# Mutating a minibinder against Mycoplasma ATP synthase subunit delta

Target, ATP synthase subunit delta from Mycoplasma: MNNEVIYNYGLAMFELAKEENQIDIFYDQLNDIEKSLEEEQGFLKVLNSYSLDNEIKYKLIDEVFGDFNQQIINFLKVSSKNHVVNKIINIINAYKAIYYDTKKIKIGYIYTSQSISLEQINELQKAYSHKYQINLKLKNRIDPKLLGGIKIVIDDIVVDNTILNQIEKLKESILND

Starting binder: MSVREEIEEEVERRMRGSSDGRMPLTARIRLVAEFAPSGSQEAAELLIEAMREYREERRRRRR

The two are predicted to dock like this:
Amino acid sequence: MNNEVIYNYGLAMFELAKEENQIDIFYDQLNDIEKSLEEEQGFLKVLNSYSLDNEIKYKLIDEVFGDFNQQIINFLKVSSKNHVVNKIINIINAYKAIYYDTKKIKIGYIYTSQSISLEQINELQKAYSHKYQINLKLKNRIDPKLLGGIKIVIDDIVVDNTILNQIEKLKESILND
Amino acid sequence: MSVREEIEEEVERRMRGSSDGRMPLTARIRLVAEFAPSGSQEAAELLIEAMREYREERRRRRR
């Protein structure tokens, strides 16, 4: 499945969600699916299995996702039937990209040496959304090479309060004097 | 304890012991990964039945 087909599937899902006035609900449900699949790879192996009948796989999908929108359930069943479960994440990300563009959401990243709590992410997200007057969504990324502090990247804006950067700036100050 | 009883007990533990609906999807996904990993249709059918019965029980309690 090439990138054009993946994008077209994500767009089709977005248009269906818009017709049902459920673009936010689809986003939340698809995001939950993406996170859960990343946490438990064994589930994808079950859906991609050639030794289970499709009827059994469909029943498993129904029991796991039965409270989800039917179009999302159908998407999972088709992906399982066609043994393209490895493209599920790509299609979800295509949907999310269209969603963010429609909502005028900017994606930014928080680089830290250790993971930070959702509460801390939300507080930084609110602060920088207000500071830059943008609709910001921040994602945490772990970079063990950071010696401490945080680095926030939003498009071409970089806020680097890491210890590593502070040491480099001190070195530059000494050398350029 | 039979395989059926083991699956039923584990379904109840994980679905009831989740923190409340915050991550009930992850618990359901893990059950499938653990009890249907080899493509065993018998294990998958037992798991499906156990999950369905638990879901029907929760619906009855909320009424």

Every structure and binding outcome here is computed, and none has been measured.

## V32T, A36V, L47Y, M51Q

At a quick pass, this set seems to hurt predicted binding badly. The variant has no reliable pose, so the starting binder remains the working design. Binder V32 normally sits against target F43, V46 and L60, where threonine's hydroxyl may be unwelcome, but the other three mutations could also be responsible.

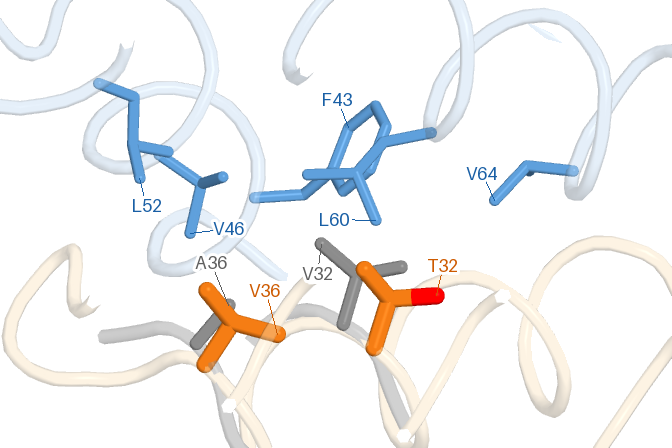
V32T and A36V near target F43, V46 and L60, with old side chains gray, new ones orange and target residues blue. These views use one predicted model apiece and draw its polar contacts as dashes; the text follows the consensus of the predictions, so the two can differ.

## M23R, A33T, E45D, I48M

The thing to know about this set is that it greatly weakens the predicted interaction. Again the binder cannot be placed confidently. In the working design, A33 meets target E40 and G42, E45 meets target I56, and I48 meets target K59 and L60. Reshaping all three contacts together may be too much.

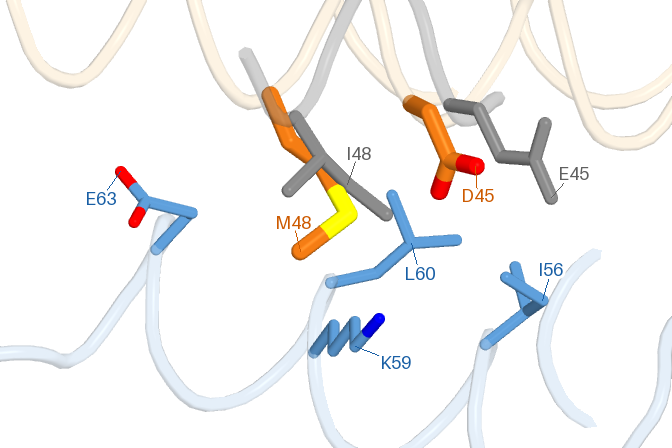
I48M and E45D near target I56, K59, L60 and E63.

## L25Q, S40D, Q41M, R52N

This variant is predicted to bind less tightly than the working design. Glutamine at binder position 25 keeps target F65 and F68 but loses D32, S36 and V64, while binder N52 gives up arginine's salt bridge to target E63. Binder M41 adds a contact with target I56, apparently too little to compensate.

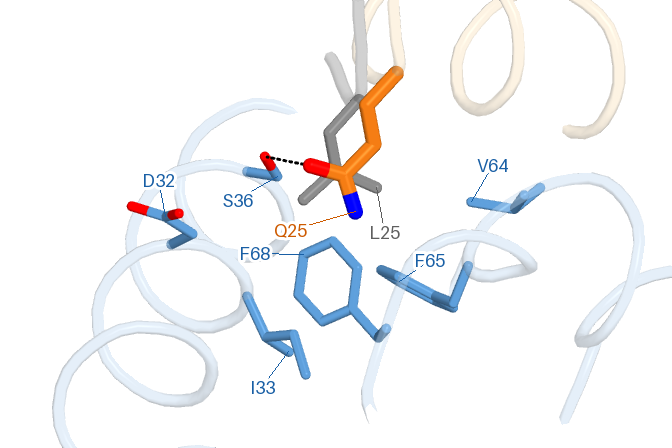
L25Q near target S36, V64, F65 and F68.

## R14Y, M15R, I29M, A33I

These four outperform the working design in the prediction and are carried forward. On binder helix 2, M29 trades target V64 for L37 while keeping S36, E40, F43 and F65, and I33 now reaches target F43. Binder T26 also settles against target S36, E39 and E40. Fuller hydrophobic packing is the likely explanation, since binder positions 14 and 15 make no lasting contact, though no mutation is isolated.

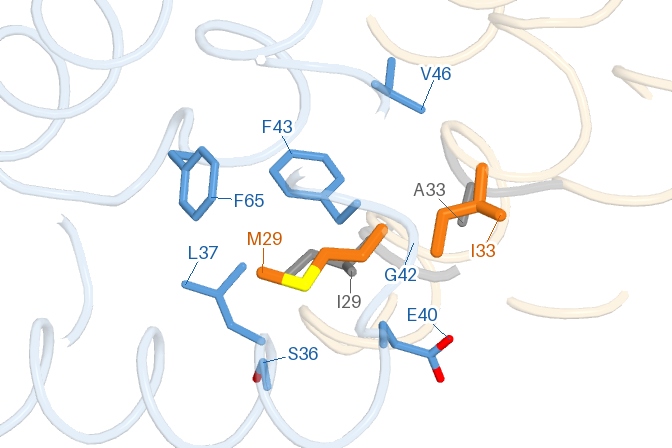
I29M and A33I near target L37, E40, F43 and F65.

## I33V, I48M, R52L, R55E

This combination looks very damaging to predicted binding. Binder R52 and R55 both form salt bridges with target E63; leucine cannot, and glutamate brings a like charge. That seems the main cost, although binder V33 also loses target E40. Binder M48 keeps isoleucine's partners.

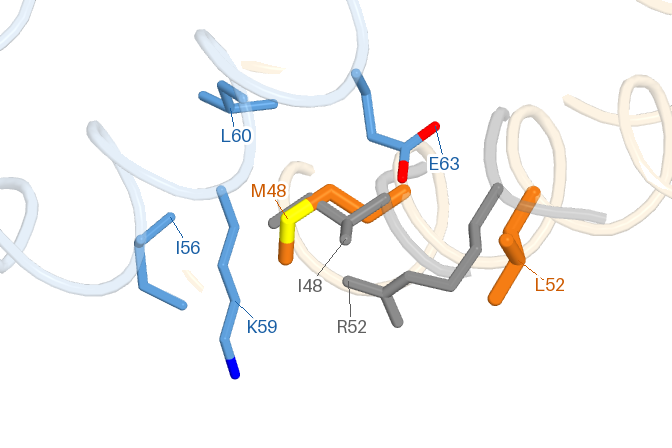
I48M and R52L near target I56, K59, L60 and E63.

## T26S, S40D

This pair leaves the predicted interaction essentially unchanged and is not kept. Binder S26 exchanges threonine's packing against target S36, E39 and E40 for a hydrogen bond to E39, plausibly an even trade. In the binder's loop, D40 only grazes target L52.

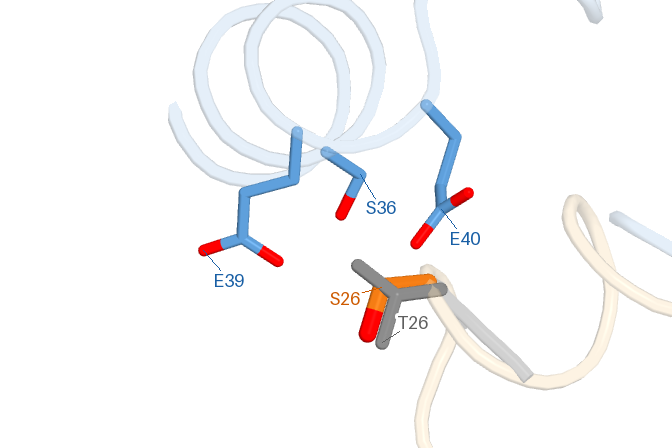
T26S near target S36, E39 and E40.

## L25I, R28K, V32A, A36D

This variant is expected to bind far less tightly than the working design. Binder I25 loses target D32 and I33 while gaining V64, and the smaller binder A32 no longer reaches target V46. Binder K28 shifts its hydrogen bond from the backbone of target V64 to that of E63, and binder D36 has no stable partner. Thinner hydrophobic packing may explain the drop.

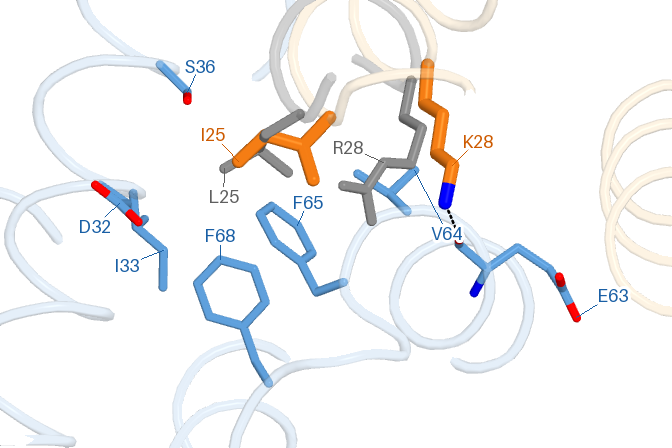
L25I and R28K near target D32, I33, E63, V64 and F65.

## R22W, L25F, R28K, M29Y

Against the working design, this set is predicted to fall far short. No dependable pose emerges. Binder L25 and M29 share target S36 and F65, and two rigid rings may overcrowd that space. Tryptophan also cannot reproduce binder R22's salt bridge with target D67.

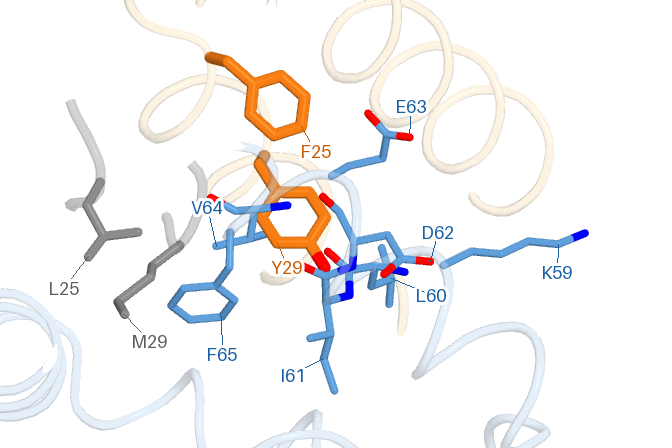
M29Y and L25F laid onto the earlier design's pose, near target L60, E63, V64 and F65.

## R22Y, T26S, S40D, M51L

These mutations seem to help predicted binding, and all four join the working design. Binder Y22 gives up the salt bridge to target D67, and binder L51 keeps target E63 but drops V64. Meanwhile, binder R55 gains packing against target E63 and G66, plus a hydrogen bond to G66's backbone. T26S and S40D were neutral as a pair, which points to R22Y, M51L or the combination, perhaps through better seating of helix 3.

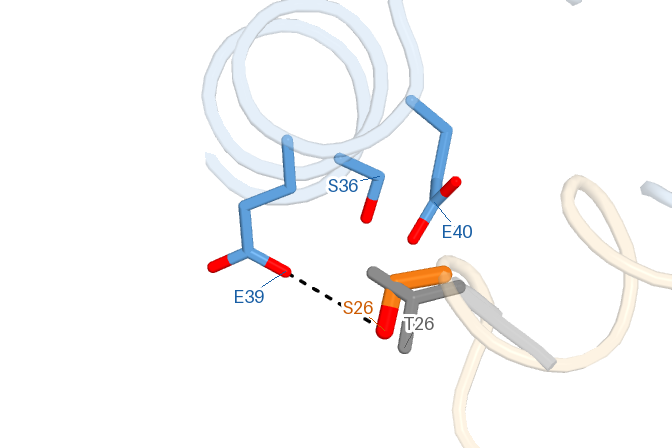
T26S near target S36, E39 and E40.

## L51I, R55Q

This pair sharply weakens the modelled interaction. Binder I51 still rests on target E63, but binder Q55 loses the salt bridge to E63 and its hold on target G66. The shorter, uncharged glutamine is the likelier culprit, consistent with the earlier R55E variant.

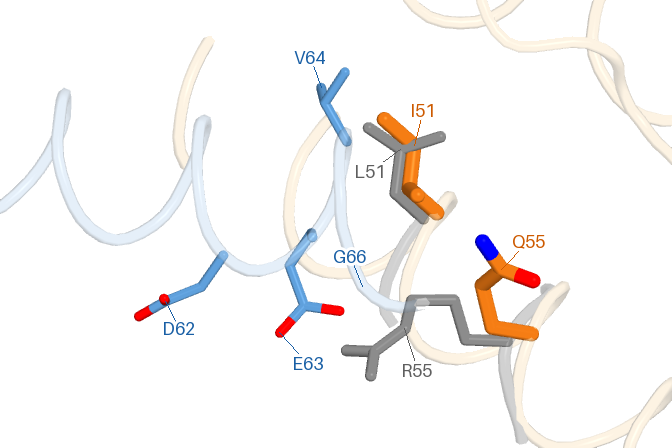
R55Q and L51I near target E63, V64 and G66.

## Y22F, R30A, V32H, G39D

The predicted binding of this variant is much weaker than the working design's. Its pose is too uncertain to read. Alanine cannot make binder R30's salt bridge to target E40, and histidine is bulky and polar for the spot against target F43, V46 and L60. All three replacements of binder V32 have now appeared in poor variants, though never alone.

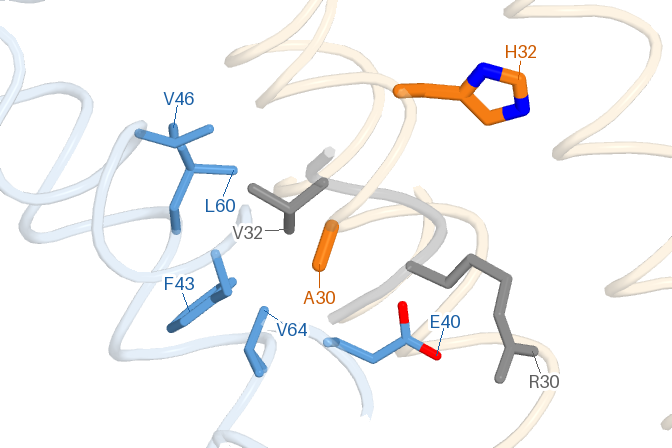
V32H and R30A laid onto the earlier design's pose, near target E40, F43, V46 and L60.

## Y22R, S26T, M29I, A43V

This set underperforms the working design in the prediction. Returning binder position 29 to isoleucine loses target S36, L37 and F65, supporting the idea that methionine's flexible reach fits better. Binder T26 also loses the hydrogen bond to target E39, and the restored binder R22 finds no steady partner, so the cost may be shared.

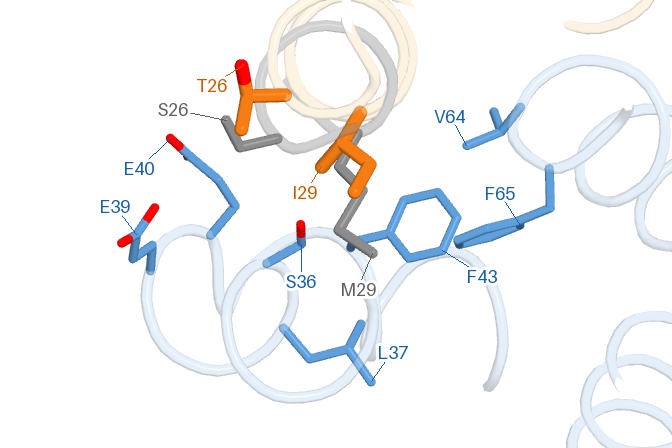
M29I and S26T near target S36, L37, E39, F43 and F65.

## S38T, G39P

These two look neutral for predicted binding and are not adopted. The original binder loop residues only brush target S51 and L52, and their replacements make no lasting contact, so there is probably little to lose.

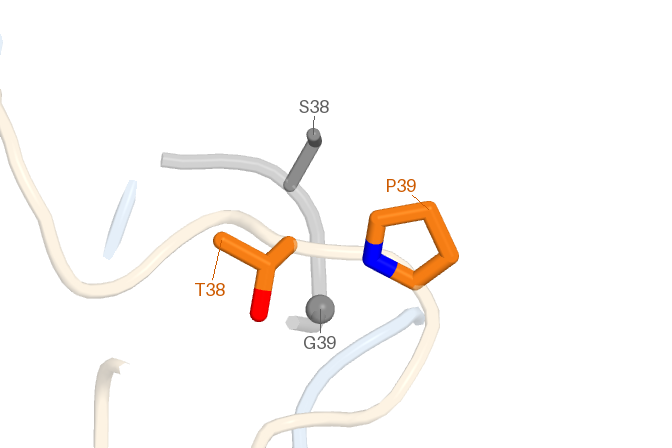
S38T and G39P, with the old binder laid onto the new pose and no target residue close enough to draw.

## R28L, I48V

This pair leaves the computed interaction about where it was, so the working design stays. Binder L28 still lies against target V64, without arginine's backbone hydrogen bond or its salt bridge to target D67. Binder R58 picks up D67, which may compensate. Binder V48 retains target K59 and L60.

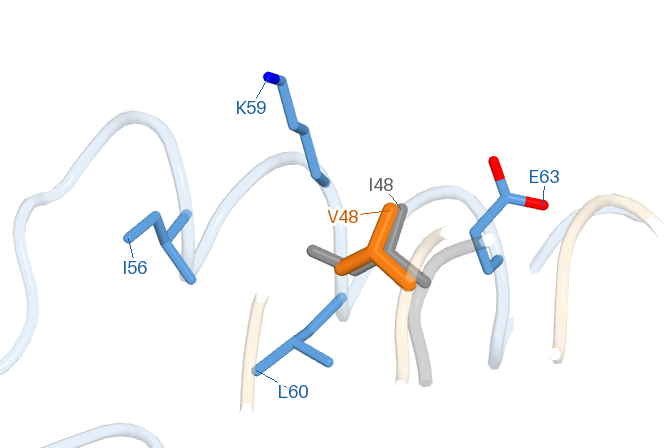
I48V near target I56, K59 and L60.

## L25I, S26Q, D40M, I48L

This variant is predicted to bind much less tightly than the working design. Binder I25 loses target D32, I33 and F65, and binder Q26 hydrogen-bonds to target S36 instead of E39. Binder L48 spreads onto target I56 and E63, while binder R52 loses its salt bridge to E63. Those extra contacts may come at the arginine's expense.

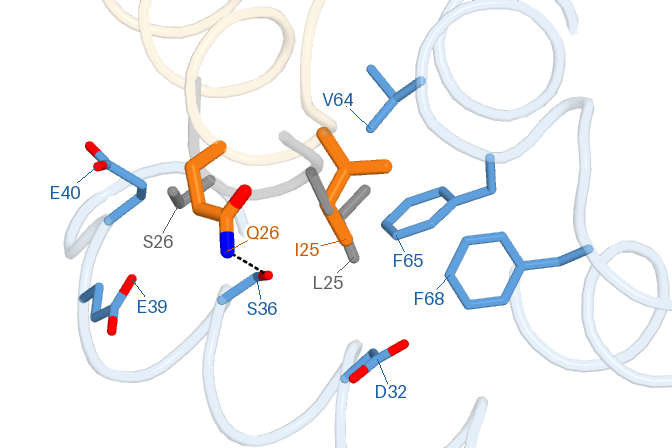
L25I and S26Q near target D32, S36, E39, F65 and F68.

## L25E, M29G, L51M, R52E

This set ranks far below the working design for predicted binding. The model finds no convincing pose, and the chemistry suggests why. Binder E25 would put a charge against target F65 and F68, binder G29 removes a central side chain and may loosen its helix, and binder E52 would repel target E63.

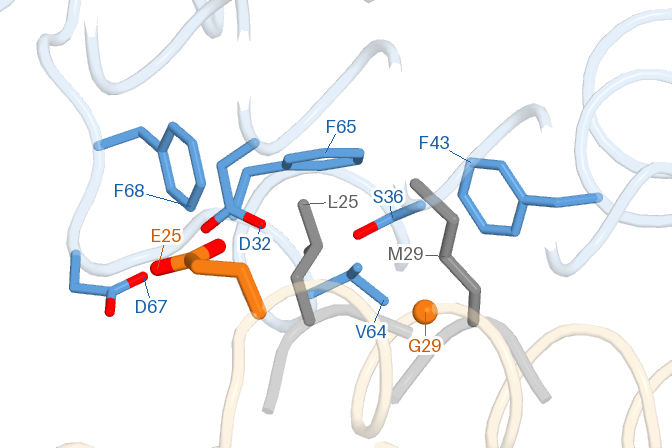
L25E and M29G laid onto the earlier design's pose, near target F43, F65 and F68.

## E10D, A27D

This pair appears to improve predicted binding and is carried forward. Neither binder position has a lasting target contact before or after, and binder R55 even loses its hydrogen bond to target G66. The contacts do not explain the gain.

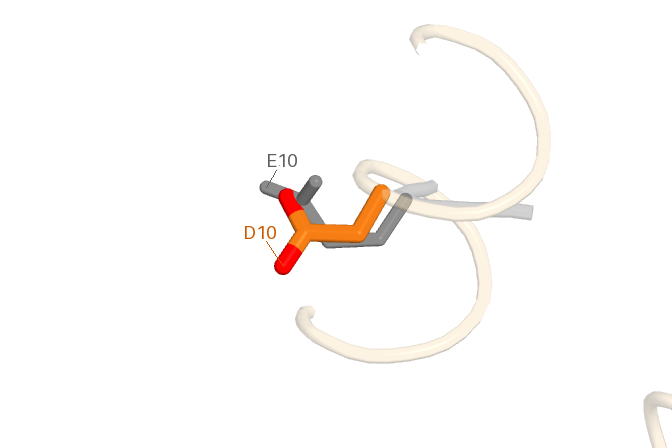
E10D, with no target residue close enough to draw.

## The final design

The best design overall carries E10D, R14Y, M15R, R22Y, T26S, A27D, I29M, A33I, S40D and M51L. It is predicted to bind far better than the start, with a confidently modelled interface.

Final binder: MSVREEIEEDVERYRRGSSDGYMPLSDRMRLVIEFAPSGDQEAAELLIEALREYREERRRRRR

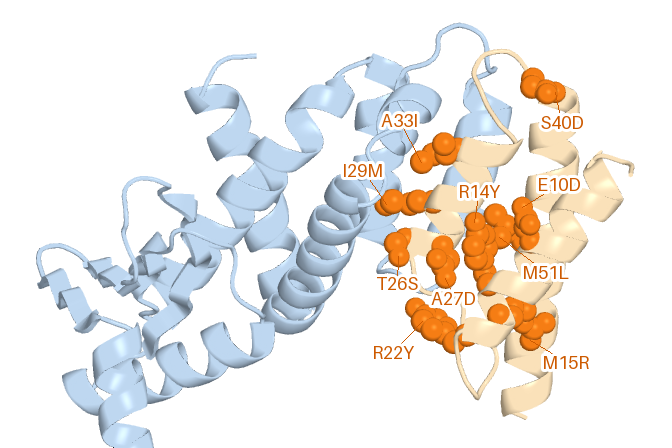
The final complex, with the target pale blue, the binder pale orange and side chains that differ from the start as orange spheres.

## What this target wants

The predictions favor a hydrophobic stripe on binder helix 2: leucine at 25 against target I33, F65 and F68, methionine at 29 against target L37, F43 and F65, valine at 32 against target F43 and V46, and isoleucine at 33 against target G42 and F43. At its edge, binder S26 and R30 pair with target E39 and E40, though threonine also serves at 26.

On helix 3, they favor arginines at 52 and 55 facing target E63, leucine at 51, and isoleucine or valine at 48 against target K59 and L60. Binder position 28 can accept leucine, and loop positions 38 to 40 look fairly forgiving.

The predictions disfavor polar or aromatic replacements in the stripe, shrinking its side chains, swapping binder L25 for isoleucine, and neutralizing or reversing the charges facing target E63. Because the mutations came in groups, each single-position preference remains an inference.